User: A methionine on a helix of a Vibrio DUF2799 domain-containing protein faces a nanobody, and I want to understand the site around it. Numbering is sequential along each chain.

Target: MKHLLLSLTFFVLAGCASQNDLPKTNDASVWETYGKDQAAQGHIELTKEQLIEQKSDINNEAVQAYHQGYMVGQNQYCSQNPSALGRSGEYYRGICDDIDPYFRKRYLDSSSDHARGM

Starting nanobody: QVQLVESGGGLVQAGGSLRLSCAASGFTFSSSNFGWYRQAPGKEREFVAAIGWSGGTTYYADSVKGRFTISRDNAKNTVYLQMNSLKPEDTAVYYCAVKIYDDTRPRPSYTYWGQGTQVTVSS

The predicted pose of the binder on its target:
């Protein structure tokens, strides 16, 4: 009902809208899975304020579960080879910048190999 | 003020064990997610282990699975890393890290790091 679908546009930094698959419940296990999956896809972590904008009735347990699942997915995502990611052509949103500052450099070095004609 | 203080590092022979501690203060411990990272000289910092606020959610780097165990004690505001079957390749400075989620921050922050504790595994 009070859908904050406009806040989902933050995911569009990756070029689009994976759409409106935000959980509609306050079930913590659902939110933990959602957070993990979002991070595993390379999406930037949402703040509590941004979550409230997307789901005004989200409760604190769901927010905490989201962040807990996101932590798992973030570490999983950031354990991949950044050079392989750069060669794949996928857009890097910066999800690893806070926990591995060299990830971006390695990603950019590999992605620019064929994009810039180096 | 967010403070993380690592301890328990030292010199140990290969095959030995150490238990690292991360004493935390200045924030709500029980609602926070923690990680251990390590950095060898001249190398990039790498992820070791993470533990969620519920205590049941853990994740490990492949290089330490089965040898290291992360745990937390909410009553003591402390996170632990039990390191068994240590190898010379485990030699590094080990850092505790925390992500804090509170209403006053404009974005999630995974930025609070301890000062580190040295672990040296001799062959």
């Amino acid at each position: 009902m009070k859908h904050l679908l406009l806040s989902l546009t933050f995911f569009v930094l990756a070029g689009c809208a994976s759409q409106n698959d935000l959980p509609k419940t306050n079930d913590a296990s659902v939110w933990e899975t959602y957070g993990k999956d979002q991070a595993a896809q390379g999406h930037i972590e949402l703040t509590k304020e941004q979550l409230i904008e997307q789901k005004s009735d989200i409760n604190n347990e769901a927010v905490q579960a989201y962040h807990q699942g996101y932590m798992v997915g973030q570490n999983q995502y950031c354990s991949q080879n950044p050079s392989a990611l750069g060669r794949s052509g996928e857009y890097y949103r910066g999800i690893c910048d806070d926990i591995d500052p060299y990830f971006r450099k390695r990603y950019l070095d590999s992605s620019s190999d064929h994009a810039r004609g180096m | 003020q967010v403070q993380l203080v690592e301890s328990g590092g030292g010199l140990v022979q290969a095959g030995g064990s150490l238990r690292l501690s991360c004493a935390a203060s200045g924030f709500t411990f029980s609602s926070s997610n923690f990680g251990w990272y390590r950095q060898a000289p001249g190398k990039e910092r790498e992820f070791v282990a993470a533990i969620g606020w519920s205590g049941g959610t853990t994740y490990y780097a492949d290089s330490v699975k089965g040898r290291f165990t992360i745990s937390r004690d909410n009553a003591k505001n402390t996170v632990y890393l039990q390191m068994n079957s240590l190898k010379p390749e485990d030699t590094a400075v080990y850092y505790c890290a925390v992500k804090i989620y509170d209403d006053t921050r404009p974005r999630p922050s995974y930025t609070y790091w301890g000062q580190g504790t040295q672990v040296t595994v001799s062959s």

Expert: That is target M71, on a helix with Q64, H67, Q68 and N75. Loops supply E45 and D98. All structures and effects on binding here are predictions, presumably reasonable, but never measured.

User: What does S54K+T57P do in the nanobody's CDR2? Both old residues hydrogen-bond to target Q68, and T57 also to E32.

Expert: Computed binding goes down sharply, with no reliable placement on the target. Losing both hydroxyls may undo those bonds, and proline may distort the loop.

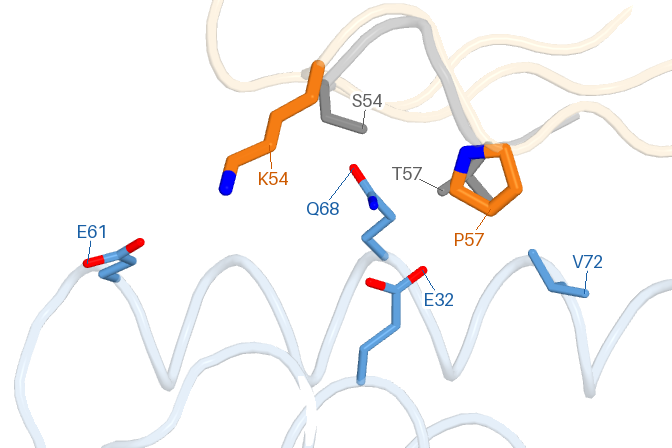
S54K+T57P overlaid on the earlier pose near target E32 and Q68, with old side chains gray, new ones orange and target residues blue. In every panel, a dashed line is a polar contact in that particular model; some don't hold up in repeat predictions, and the text doesn't count them.

User: And S109N+Y110L in CDR3, where both residues graze target D98?

Expert: Computed binding goes up, making this the best design so far. N109 also brushes target E45 and T47, and framework W113 now rests against target I99. That nonpolar contact may help, though neither swap is isolated.

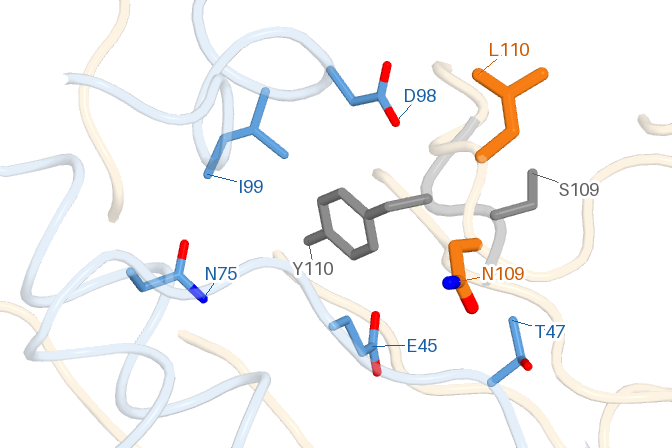
S109N+Y110L near target E45, T47, D98 and I99.

User: From there, N33Y+L110Y? In CDR1, N33 bonds to the backbone of target H67 and touches M71; L110 skims D98.

Expert: Computed binding goes down. Y33 keeps M71 but loses the bond, Y110 still skims D98, and CDR2 gives up contacts with target Q68 and E32. The ring at 33 may nudge that neighboring loop aside.

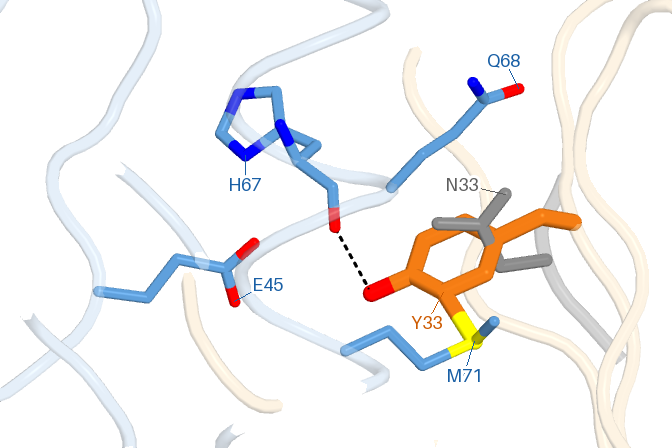
N33Y beside target H67, Q68 and M71.

User: What about N33D+Y101F? N33 has those same partners, while CDR3's Y101 bonds to target E45 and lies against E45 and H67.

Expert: The pair sends computed binding far down, leaving the pose uncertain. Each swap removes a side-chain hydrogen-bond donor, and either loss could matter.

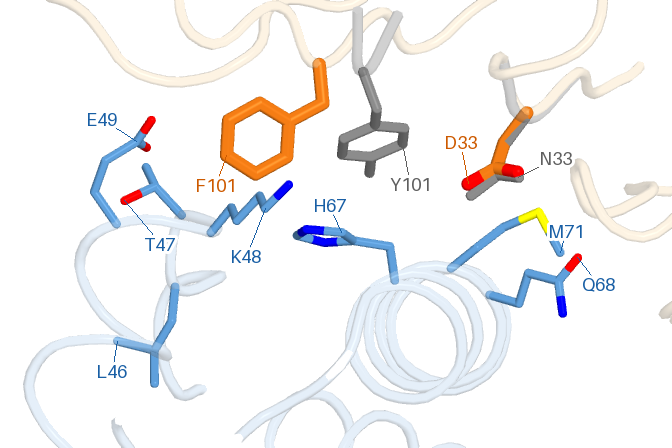
N33D+Y101F on the earlier pose, near target T47, H67 and M71.

User: Suppose F34L+Y101R? CDR1's F34 hardly reaches target M71, and Y101 holds E45 and H67.

Expert: Again computed binding drops steeply, with no dependable pose. Arginine could pair with E45 but lacks tyrosine's ring, and F34L may disturb the nanobody's core.

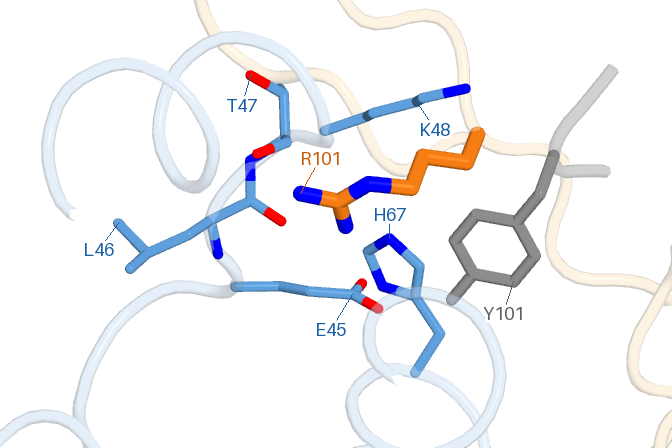
Y101R on the earlier pose, near target E45 and H67.

User: Next, S54G+Y59H in CDR2? S54's backbone bonds to target Q68, and Y59 covers V72, N75 and Q76.

Expert: Computed binding falls. G54 makes no lasting contact, H59 keeps only V72, and W53 loses its backbone bond to Q68, although binder D103 gains a salt bridge to target K48. Smaller residues probably cover the helix less well.

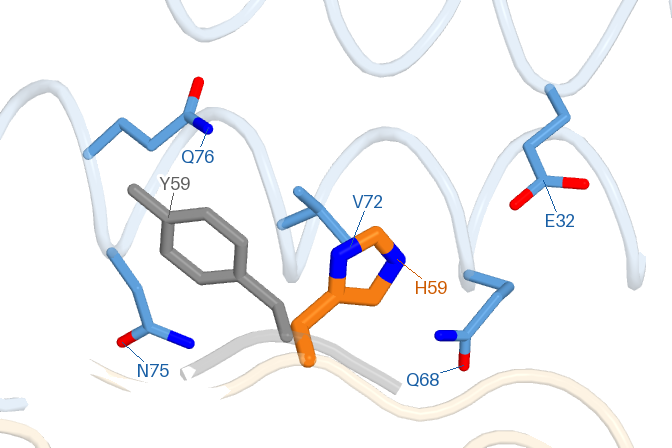
Y59H facing target V72, N75 and Q76.

User: How does N33S+N109H fare? N33 meets target H67 and M71; N109 lightly touches E45, T47 and D98.

Expert: Computed binding is much lower, and no pose is trustworthy. Serine may be too short, or histidine too bulky.

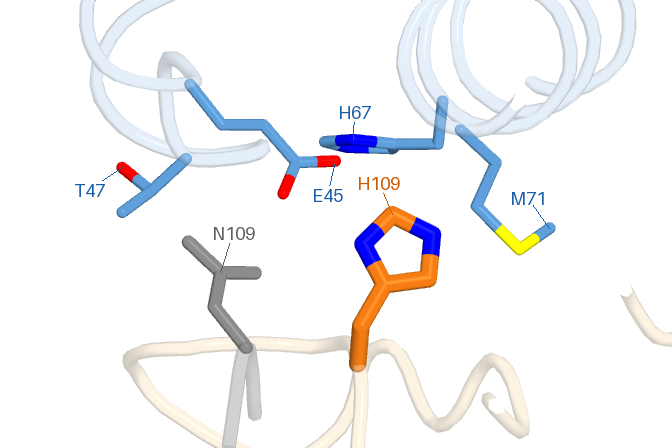
N109H near target E45 and T47.

User: And Y101I+L110R, replacing the ring on target E45 and H67 and the leucine near D98?

Expert: Down goes computed binding. I101 touches target Q64 and H67 but not E45, and R110 merely grazes D98. Binder D102 pairs with target K48, while N33 and S54 lose hydrogen bonds. All the swaps at 101 remove tyrosine's hydroxyl, suggesting that its E45 bond matters.

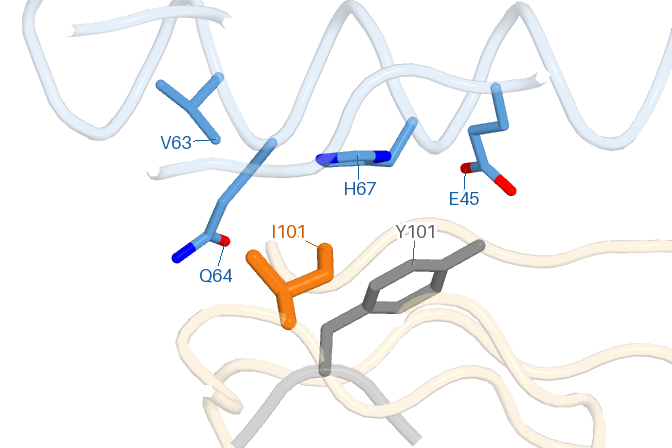
Y101I near target E45, Q64 and H67.

User: What of W53L+L110Y? CDR2's W53 lies on target Q64 and Q68, bonding to Q68 through its backbone; L110 borders D98.

Expert: Computed binding goes down a long way, without a settled pose. Leucine may suit these polar glutamines poorly, but the restored Y110 could share the blame.

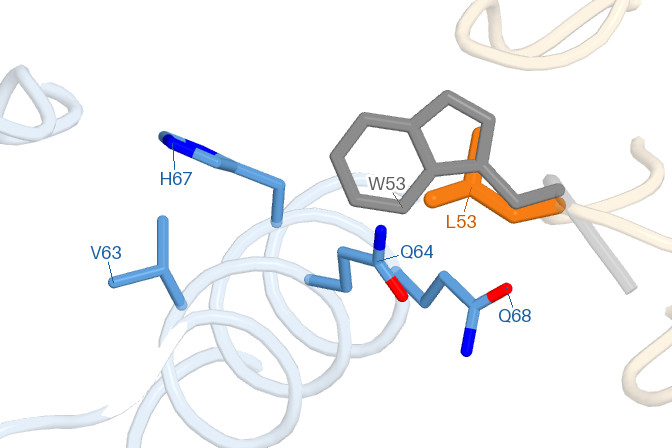
W53L on the earlier pose, beside target Q64 and Q68.

User: Then K99Y+T111W in CDR3? K99 forms a salt bridge with target E45 and bonds to Q74; T111 brushes D98 and I99.

Expert: Computed binding plunges, and the pose is unresolved. Two large rings and one less positive charge probably fit this acidic patch badly.

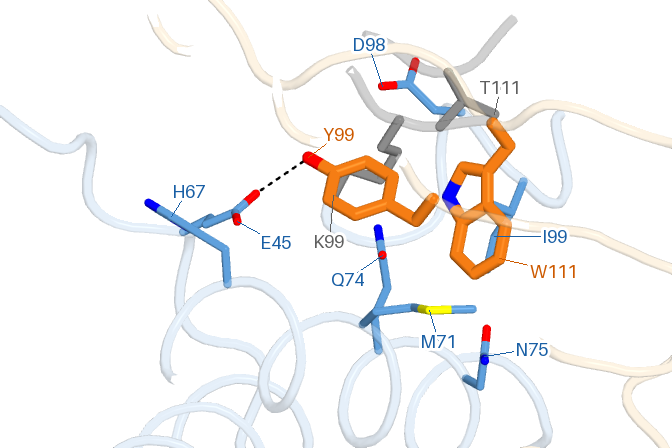
K99Y+T111W among target E45, Q74, D98 and I99.

User: And S54R+N109T, changing the serine bonded to target Q68 and the asparagine skirting E45, T47 and D98?

Expert: The drop in computed binding is large. With no credible pose, contacts cannot explain it, though arginine, like lysine, puts a long charged chain at 54.

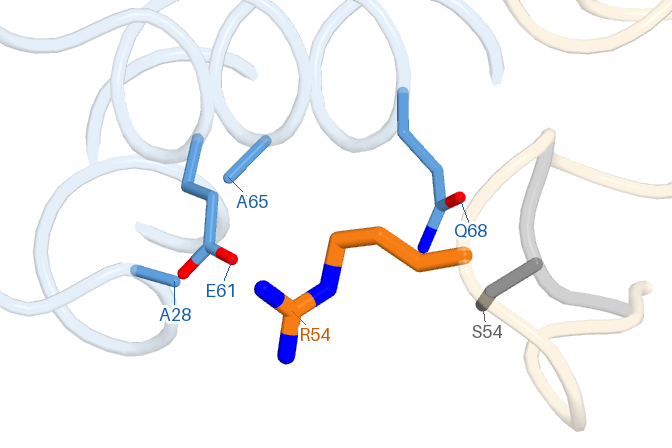
S54R near target E61, A65 and Q68.

User: What happens with A50L+L110N? CDR2's A50 touches target M71, and L110 barely meets D98.

Expert: Computed binding goes up, so this becomes the best design so far. L50 spans target M71, V72 and N75, plausibly filling nonpolar space that alanine leaves empty. N110 grazes E45 and D98, and binder K99 gains M71 contact and a D98 salt bridge. N33's bond to H67 and Y59's contact with N75 disappear. Either swap may contribute.

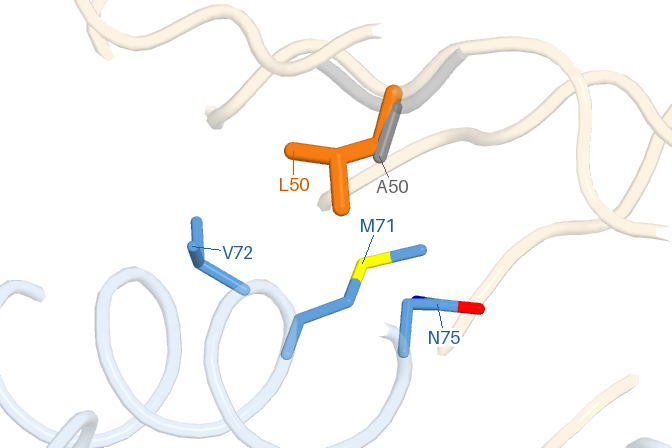
A50L against target M71, V72 and N75.

User: On that design, L50A+T111H? L50 covers those three helix residues, and T111 now bonds to target D98.

Expert: Computed binding goes down heavily, with no clear pose. Earlier designs dock with A50, so histidine displacing threonine's hydroxyl is a likely contributor.

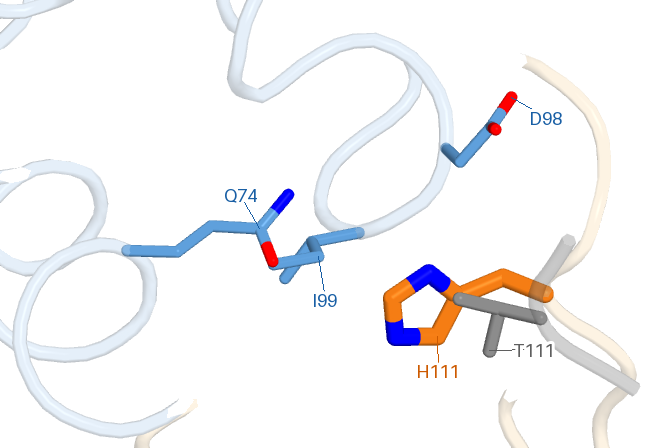
T111H near target Q74, D98 and I99.

User: How about S54E+N109Q? S54 bonds to target Q68, and N109 just reaches D98.

Expert: Computed binding declines. Neither new residue keeps a consistent contact, and glutamate may be unwelcome near target E61.

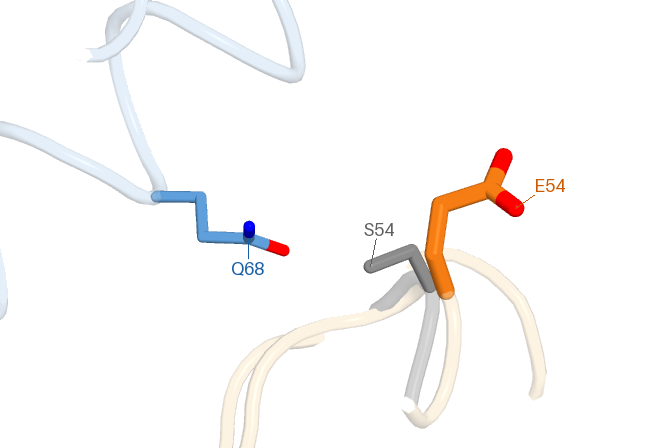
S54E beside target Q68.

User: And W53Q+S54L? W53 packs against and bonds to target Q64 and Q68; S54 bonds to Q68 by backbone and side chain.

Expert: Computed binding goes up, and both swaps are kept. Q53 hydrogen-bonds to Q64, L54 nestles against target E61, Q64 and A65, and both backbones still bond to Q68. Leucine probably adds packing without the charge of lysine, arginine or glutamate, though Q53 may help too.

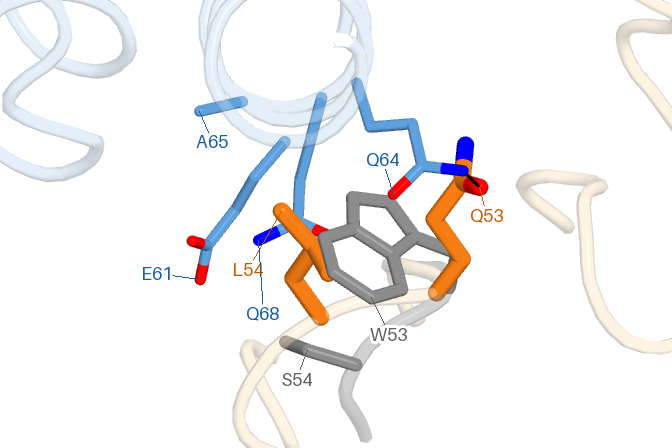
W53Q+S54L along target E61, Q64, A65 and Q68.

User: Which design is best overall?

Expert: That one, carrying A50L+W53Q+S54L+S109N+Y110N. Its computed binding is far above the start's, with a confidently predicted interface.

Final nanobody: QVQLVESGGGLVQAGGSLRLSCAASGFTFSSSNFGWYRQAPGKEREFVALIGQLGGTTYYADSVKGRFTISRDNAKNTVYLQMNSLKPEDTAVYYCAVKIYDDTRPRPNNTYWGQGTQVTVSS

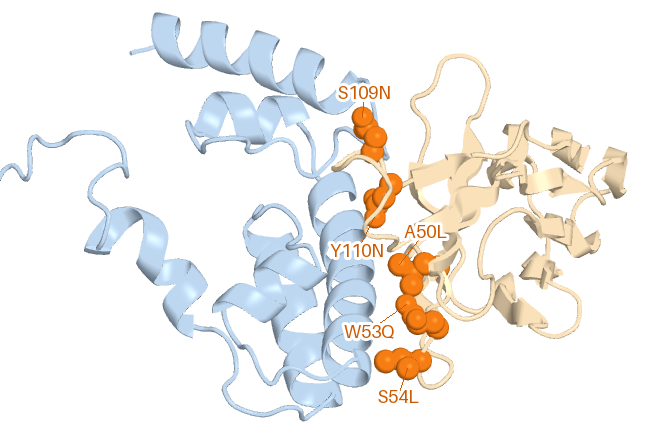
The final complex, with the target pale blue, the nanobody pale orange and changed side chains as orange spheres.

User: So what does this target want?

Expert: Along its helix, the predictions favor leucine at binder 50 for M71 and V72, glutamine at 53 for Q64, and leucine at 54 near A65. They favor keeping T57 for target E32 and Q68, Y59 for V72 and Q76, and framework Y37 and F47 for N75. At the target's loops, they favor the binder's positive K99 and small, polar T111 for D98, Y101's hydroxyl for E45, and W113 on I99.

Since swaps come in pairs, the cautions are tentative: avoid charge or glycine at binder 54, proline at 57, rings at 99 or 111, and replacing N33 or Y101.